Our target is a small protein from a Dehalococcoidia bacterium, annotated as containing a DUF4242 domain. The binder is a nanobody, with residues numbered sequentially along the chain rather than by an antibody scheme.

The target sequence: MGLYKVRRVVGELAQDEVDAAALRSIWCLSDYPNVTWHHSMWDKEAGELICLYEAPNEEIIREHAEAARLPCDEVREVSFIDPQEYLHG

The starting nanobody: QVQLQESGGGLVQAGGSLRLSCAAAGRTSSLVGVGWFRQAPGKEREFVGTMYLSSGNTYYADSVKGRFIISRDNAKNTVYLQMNSLKPEDTAVYYCAAGLGLGVRVRNYDYWGQGTQVTVSS

Backbone model:
Amino acid sequence: MGLYKVRRVVGELAQDEVDAAALRSIWCLSDYPNVTWHHSMWDKEAGELICLYEAPNEEIIREHAEAARLPCDEVREVSFIDPQEYLHG
Amino acid sequence: QVQLQESGGGLVQAGGSLRLSCAAAGRTSSLVGVGWFRQAPGKEREFVGTMYLSSGNTYYADSVKGRFIISRDNAKNTVYLQMNSLKPEDTAVYYCAAGLGLGVRVRNYDYWGQGTQVTVSS
């Protein structure tokens, strides 16, 4: 299992268009029980979505994107840095 | 459950203009975006541009930006591609595509028309 960022070039979207994409993504995730969608960042000015997933590998993320008809312009394994981890001491 | 039909193709001289139409029928309320692709002989189908139907926002390939304009007639379930300042390299079969309309790849679109030929002579 790893954490992956997925960059999607989408152009300028309205909120309801993002909502439709999210619902399609969730619907398709029912076929991928070992893939978990965490968060997405929506960069409106760049026309991009940056999505964070936990998954066994990059290939299954690309397969999900194809099933959902979502752009998948870059997939890269990343690590999460949480400020809370540094407040214990 | 959505049918798309392109029309308006033809022969035009370089520097000229042409307007393509894409008429949608069936369960069109499920569509989020409508886009245009084109395919020259021996080449892969390439993205031209898309319109998001709720916002009306458009997104174009760099090669056509400033020359091509996508518009919509809400009353007729029809999307248009206005092609201006046409060049011989714009010669292709043009396809209307629809679905979420997110992205620039063929696989990002659910429904397709049969295509209409545009030929730009020098």

The site has two sides. One runs from the target's strand residues R7 and V9, through the loop from V10 to A14, to E17 and A21 on a helix. The other includes the loop from R69 to C72 and the strand residue D73. Both mix greasy side chains with charged ones.

Every structure and binding effect here is computed, and none is measured. Each mutant is made from the best design so far, which we call the working design, and all edits are to the nanobody.

## Mutant 1: Y52M

We begin in CDR2, swapping aromatic Y52 for a flexible methionine. The starting nanobody has no reliably modelled position on the target, so we cannot say what the tyrosine touches.

Set against the working design, the Y52M variant is a weaker predicted binder. Its placement is also uncertain, so contacts offer no explanation. We keep the tyrosine.

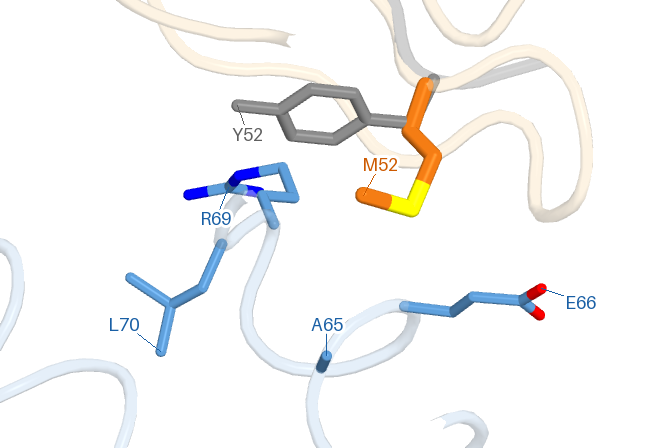
Y52M near target A65, E66, R69 and L70, with the old binder overlaid on the new pose; in close-ups the old side chain is gray, the new one orange and the target's residues blue. In every panel, a dashed line is a polar contact in that particular model; the text counts only contacts that most of the models share.

## Mutant 2: Y52F

At the same position, Y52F keeps the ring and removes only the hydroxyl. Again, the tyrosine's partners are unknown.

Should this edit be made, recognition of the target is expected to continue about unaltered. The pose stays unsettled. Perhaps the hydroxyl matters little at this stage, but we have no gain to carry forward.

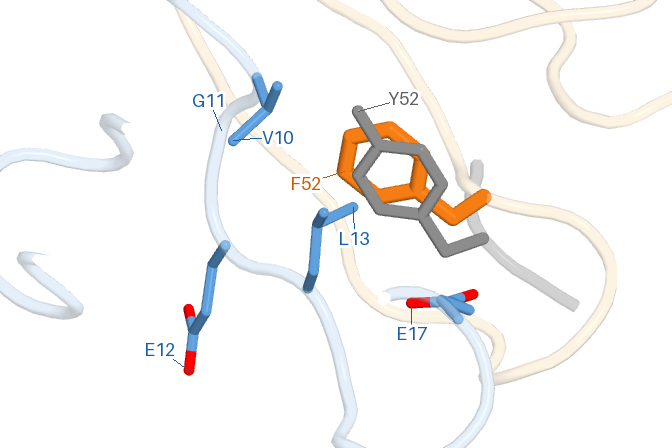
Y52F with target V10, G11, E12, L13 and E17.

## Mutant 3: L102N

In CDR3, L102N replaces a leucine, whose contacts we cannot yet assign, with a polar side chain of similar size.

Carrying L102N, the nanobody is predicted to bind worse than the working design. Losing a hydrophobic side chain may be the cost, though there is no trustworthy pose to check that against. The leucine stays.

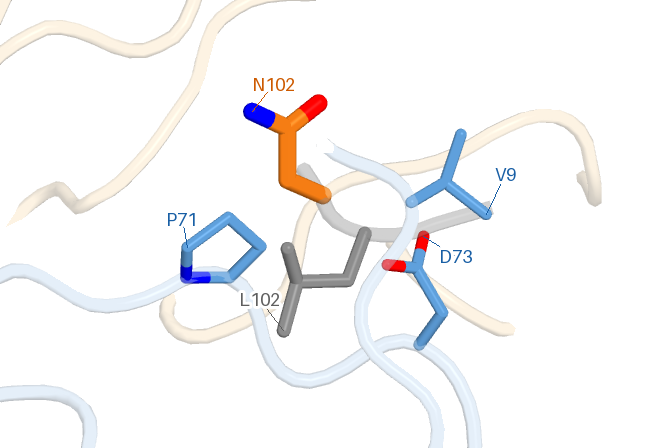
L102N near target V9, P71 and D73, with the old binder overlaid on the new pose.

## Mutant 4: Y59F, L102V and D110M

Y59F removes a hydroxyl in CDR2, while in CDR3, L102V shortens the leucine and D110M removes a negative charge. None of the old residues has dependable contacts.

It seems from the prediction that this variant binds less strongly than the working design. It too lacks a clear pose, and we cannot divide the blame among three edits. All are dropped.

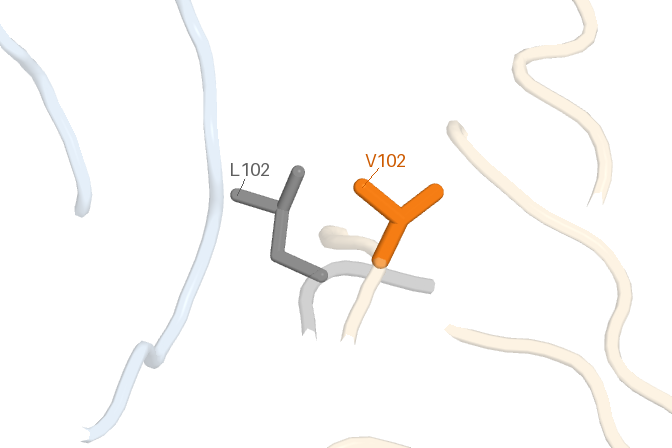
L102V, with the old binder overlaid on the new pose and no target residue close enough to draw.

## Mutant 5: V104I

V104I lengthens a CDR3 valine by one carbon. The valine has no established partner on the target.

With the working design as the baseline, V104I raises predicted affinity. We now have a credible pose, with I104 resting against the target's V9. The extra carbon plausibly improves the fit between two hydrophobic side chains. This mutant becomes the working design.

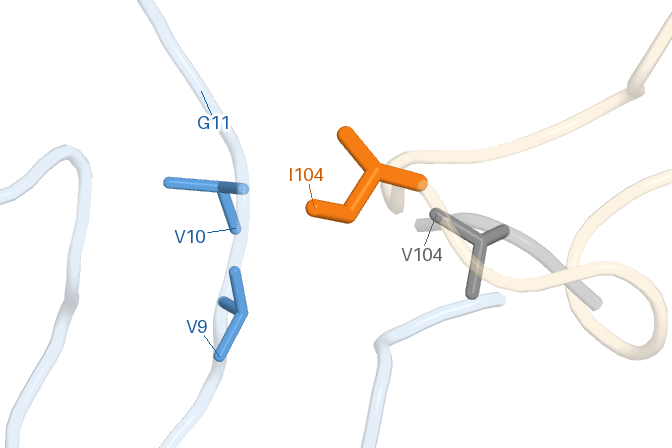
V104I with target V9, V10 and G11.

## Mutant 6: S54P

Back in CDR2, S54 hydrogen-bonds to the target's D16 and lies against E17. S54P puts a rigid proline there.

The nanobody with S54P is a far weaker predicted hit than the working design, and its pose becomes uncertain. Proline cannot donate a hydrogen bond and it restricts the backbone; either might matter in the loop as it currently stands. We keep the serine.

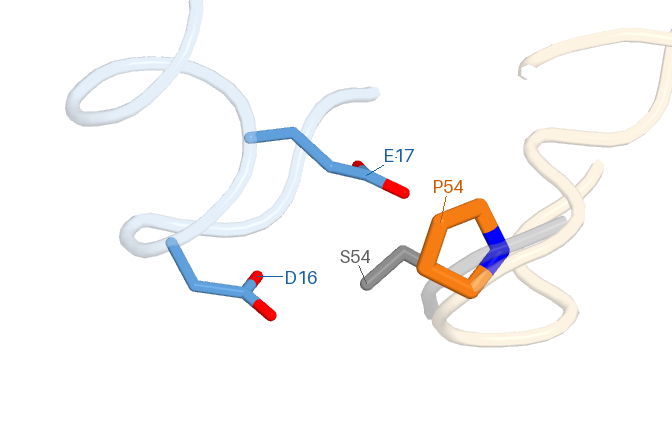
S54P near target D16 and E17, overlaid on the earlier design's pose.

## Mutant 7: G101D

G101, in CDR3, only grazes the target's R24 and R69. G101D offers those arginines a negative charge.

Against the working design, this variant is a much weaker binder in the prediction. No convincing pose remains, so we cannot point to any salt bridge. The loop may rely on glycine's backbone freedom more than it could profit from an opposite charge. The edit is discarded.

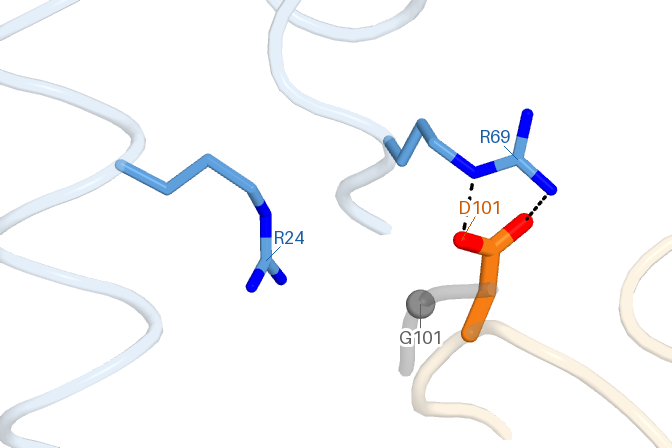
G101D with target R24 and R69.

## Mutant 8: G33S

G33S adds a small polar side chain in CDR1, where the glycine makes no consistent contact with the target.

With this edit made, recognition is predicted to improve. The serine makes no lasting contact either, but the nanobody's N108 now meets the target's P71. The effect is probably indirect, perhaps through the way the loops settle against each other. G33S joins the working design.

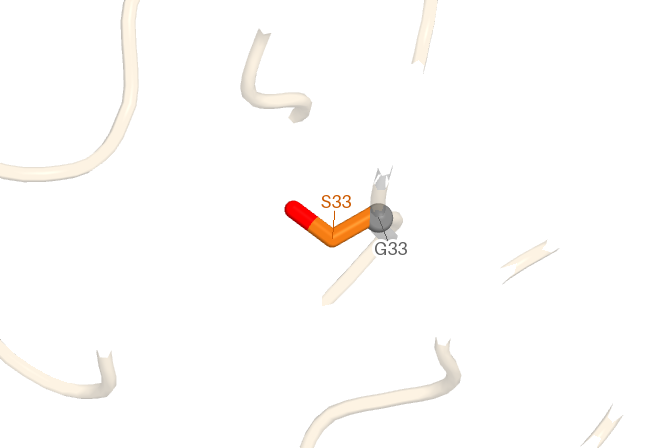
G33S, with no target residue close enough to draw.

## Mutant 9: Y52R and D110F

In the working design, Y52 hydrogen-bonds to the backbone of the target's V10 and leans on V10, E12, L13 and E17. The nanobody's D110 forms a salt bridge with the target's R69. We now try Y52R with D110F.

Carrying both, the nanobody is predicted to bind far worse, and it can no longer be placed with confidence. Putting a charge beside V10 and L13 could be costly, as could losing the salt bridge. Neither edit is kept.

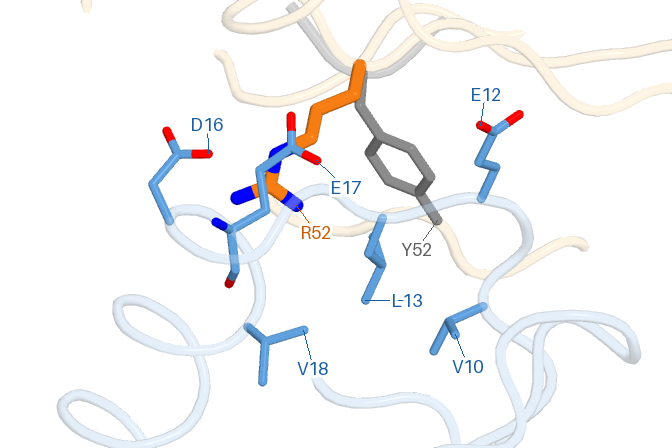
Y52R near target V10, E12, L13 and E17, overlaid on the earlier design's pose.

## Mutant 10: Y52I, N57T and L100I

Y52I, N57T and L100I each introduce a side chain that branches next to the backbone. Y52 has the contacts we just saw, N57 touches the target's E12, and L100 in CDR3 lies along the target's R69.

In the model, this variant seems to bind much less strongly than the working design, with no dependable pose. The stiffer side chains may fail to reach the old partners, though we cannot single one out. We set all three aside.

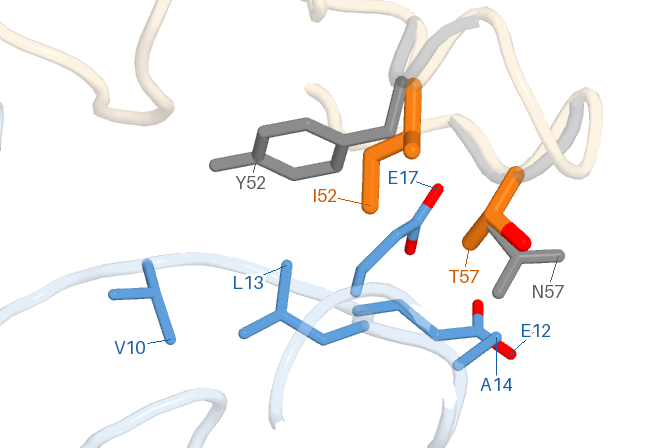
Y52I and N57T near target V10, E12, L13, A14 and E17, overlaid on the earlier design's pose.

## Mutant 11: Y52M and N57L

Y52M replaces the tyrosine that spans the target's V10, E12, L13 and E17, and N57L replaces the asparagine beside E12.

Taking the working design as baseline, the pair raises predicted affinity. M52 contacts L13 and E17, and L57 covers E12, L13 and A14. Elsewhere, the nanobody's Y59 reaches E12 and its L102 reaches A21. Lost are the hydrogen bonds from position 52 to V10 and from S54 to D16, along with N108's contact with P71.

A broader hydrophobic cover over L13 probably outweighs those losses. Y52M alone lowered predicted binding in the starting nanobody, so its value appears to depend on context. Both edits go forward.

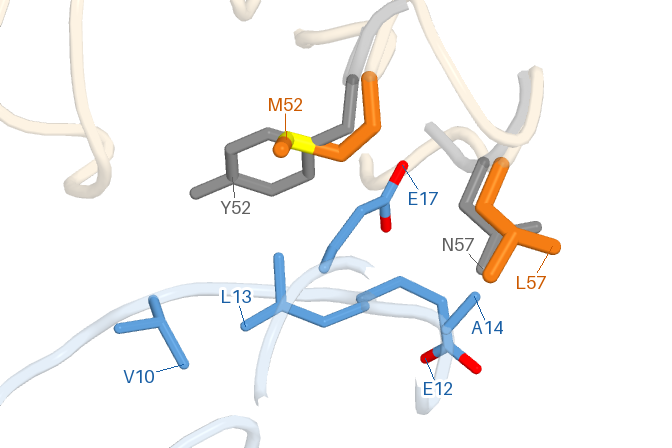
Y52M and N57L with target V10, E12, L13, A14 and E17.

## Mutant 12: S54I and L102I

Next come S54I and L102I. S54 sits against the target's E17. L102 nestles among the target's V10, L13 and A21, and shares a backbone-to-backbone hydrogen bond with R69.

This nanobody is a weaker predicted hit than the working design. I54 only brushes E17. I102 keeps V10, L13 and the hydrogen bond, but trades A21 for L70 and P71. Shape, then, may matter as well as greasiness at one or both positions. We keep neither edit.

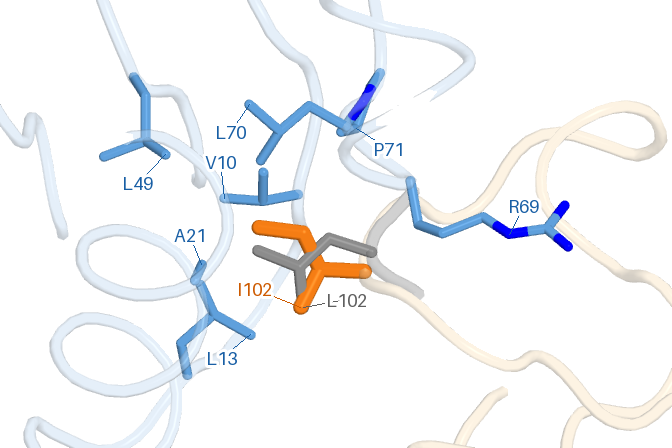
L102I with target V10, L13, A21, R69, L70 and P71.

## Mutant 13: V32L, S54P and G99A

Here we combine V32L in CDR1, S54P in CDR2 and G99A in CDR3. Of the old residues, only S54 has a persistent contact, with the target's E17.

Set against the working design, the variant is a stronger predicted binder. P54 keeps the E17 contact, while L32 and A99 have no regular target partner, so contacts do not explain the gain. The edits may steady the loops. Proline was very costly earlier, but S54 then had a hydrogen bond to D16 to lose, which might account for the difference. All three are adopted.

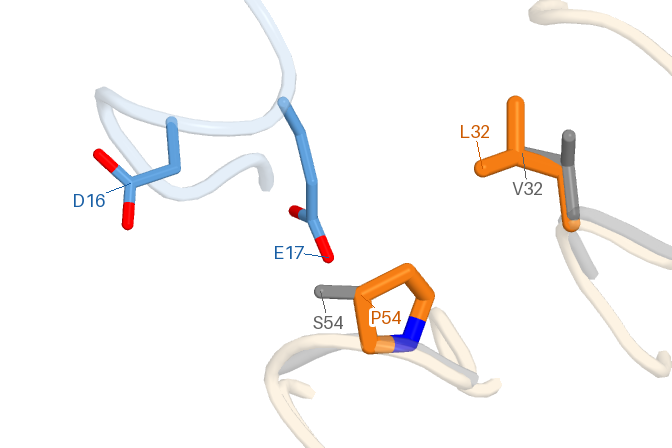
S54P and V32L, with target D16 and E17.

## Mutant 14: L100Y and G103N

L100Y and G103N enlarge two CDR3 residues. L100 rests on the target's R69, and G103 skims its V9, V10 and P71.

Should both edits be made, predicted recognition deteriorates sharply, and the pose becomes unreliable. There may be no room for a side chain at 103, although the tyrosine could also be responsible. The working design stands.

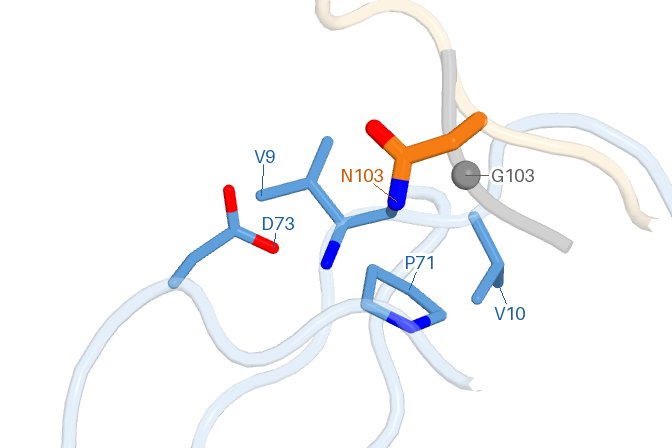
G103N near target V9, V10, P71 and D73, overlaid on the earlier design's pose.

## Mutant 15: G101M

G101 now makes just a glancing contact with the target's R69. G101M gives it a long, uncharged side chain.

Carrying G101M, the nanobody is computed to bind worse than the working design, even though M101 lies against R69, L70 and P71. More contact need not help. As with aspartate, the loop may pay for giving up glycine's flexibility. We retain the glycine.

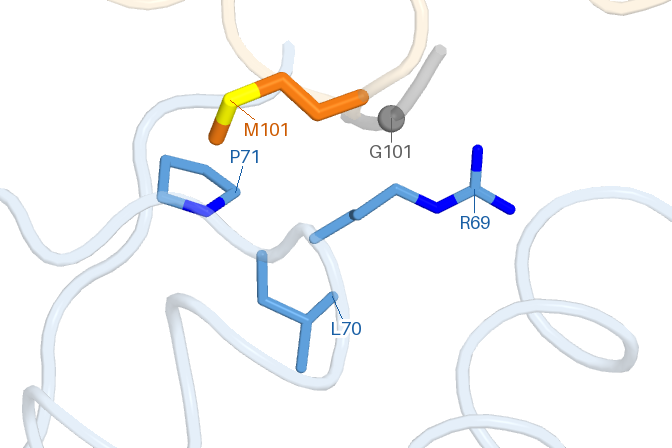
G101M with target R69, L70 and P71.

## Mutant 16: G103I

G103I places a bulky hydrophobic residue where glycine lightly touches the target's V9, V10 and P71.

The variant appears, by prediction, to bind far less strongly than the working design, and has no secure pose. Here the edit stands alone, which suggests that close approach or backbone freedom matters more than matching greasy neighbors. G103 stays.

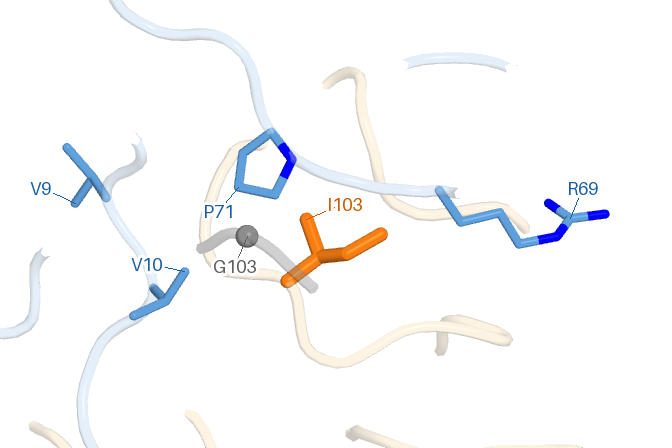
G103I near target V9, V10, R69 and P71, overlaid on the earlier design's pose.

## Mutant 17: M52V, S55R and G101E

We try M52V, S55R and G101E together. M52 contacts the target's L13 and E17, S55 hydrogen-bonds to E17 through both its backbone and its side chain, and G101 grazes R69.

Relative to the working design, these edits greatly lower predicted affinity, leaving the placement in doubt. Valine's shorter reach, the missing serine hydroxyl and the replaced glycine are all possible causes. None of the edits is kept.

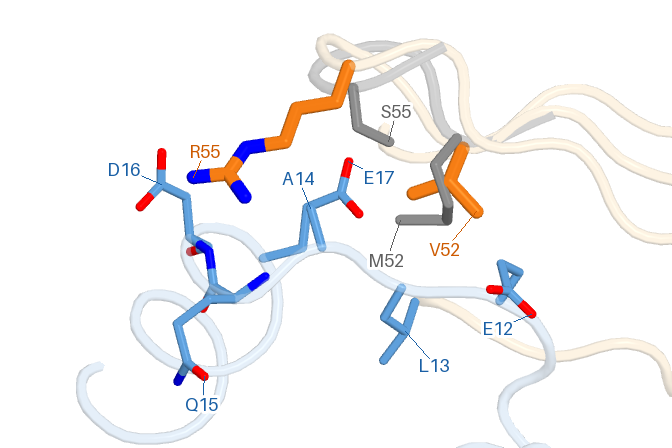
S55R and M52V near target E12, L13, A14, D16 and E17, overlaid on the earlier design's pose.

## What this target wants

The best design overall is mutant 13, carrying V32L, G33S, Y52M, S54P, N57L, G99A and V104I. It is predicted to bind far better than the start, with a confidently modelled interface.

Its sequence: QVQLQESGGGLVQAGGSLRLSCAAAGRTSSLLSVGWFRQAPGKEREFVGTMMLPSGLTYYADSVKGRFIISRDNAKNTVYLQMNSLKPEDTAVYYCAAALGLGIRVRNYDYWGQGTQVTVSS

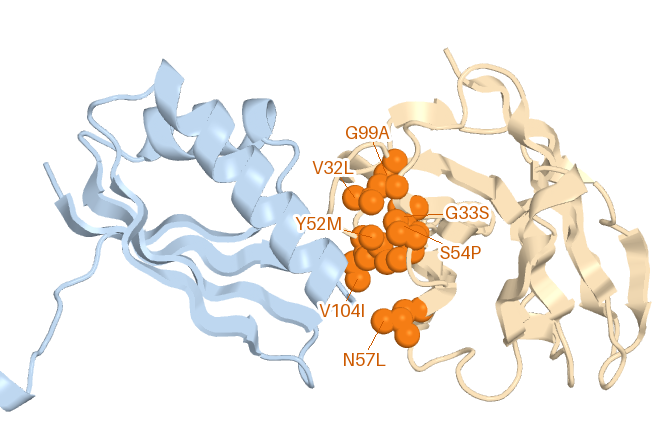
The whole final complex, with the target pale blue, the binder pale orange and side chains that differ from the start as orange spheres.

The predictions favor hydrophobic cover for the target's V9, V10 and L13. In CDR3, I104 meets V9, while L102 contacts V10, L13 and P71 and hydrogen-bonds to the backbone of R69, with L100 alongside that arginine. In CDR2, flexible M52 and L57 share L13, Y59 lies over G11 and E12, and P54 sits against E17.

Polar contacts complete the modelled interface. The nanobody's S55 hydrogen-bonds to E17, and its R105 and R107 form salt bridges with D73, though R105 also comes near the like-charged R7 of the target. None of these three was edited alone, so their individual worth is untested.

The predictions also favor keeping glycine at 101 and 103 and leucine at 102. They argue against adding bulk or charge there merely because a complementary target residue is close. Arginine, isoleucine and valine at 52 all fared badly, though always alongside other edits. And they favor attention to context: serine at 33 helps without a steady target contact, and Y52M and S54P, each unfavorable alone in an earlier design, both belong to the best one.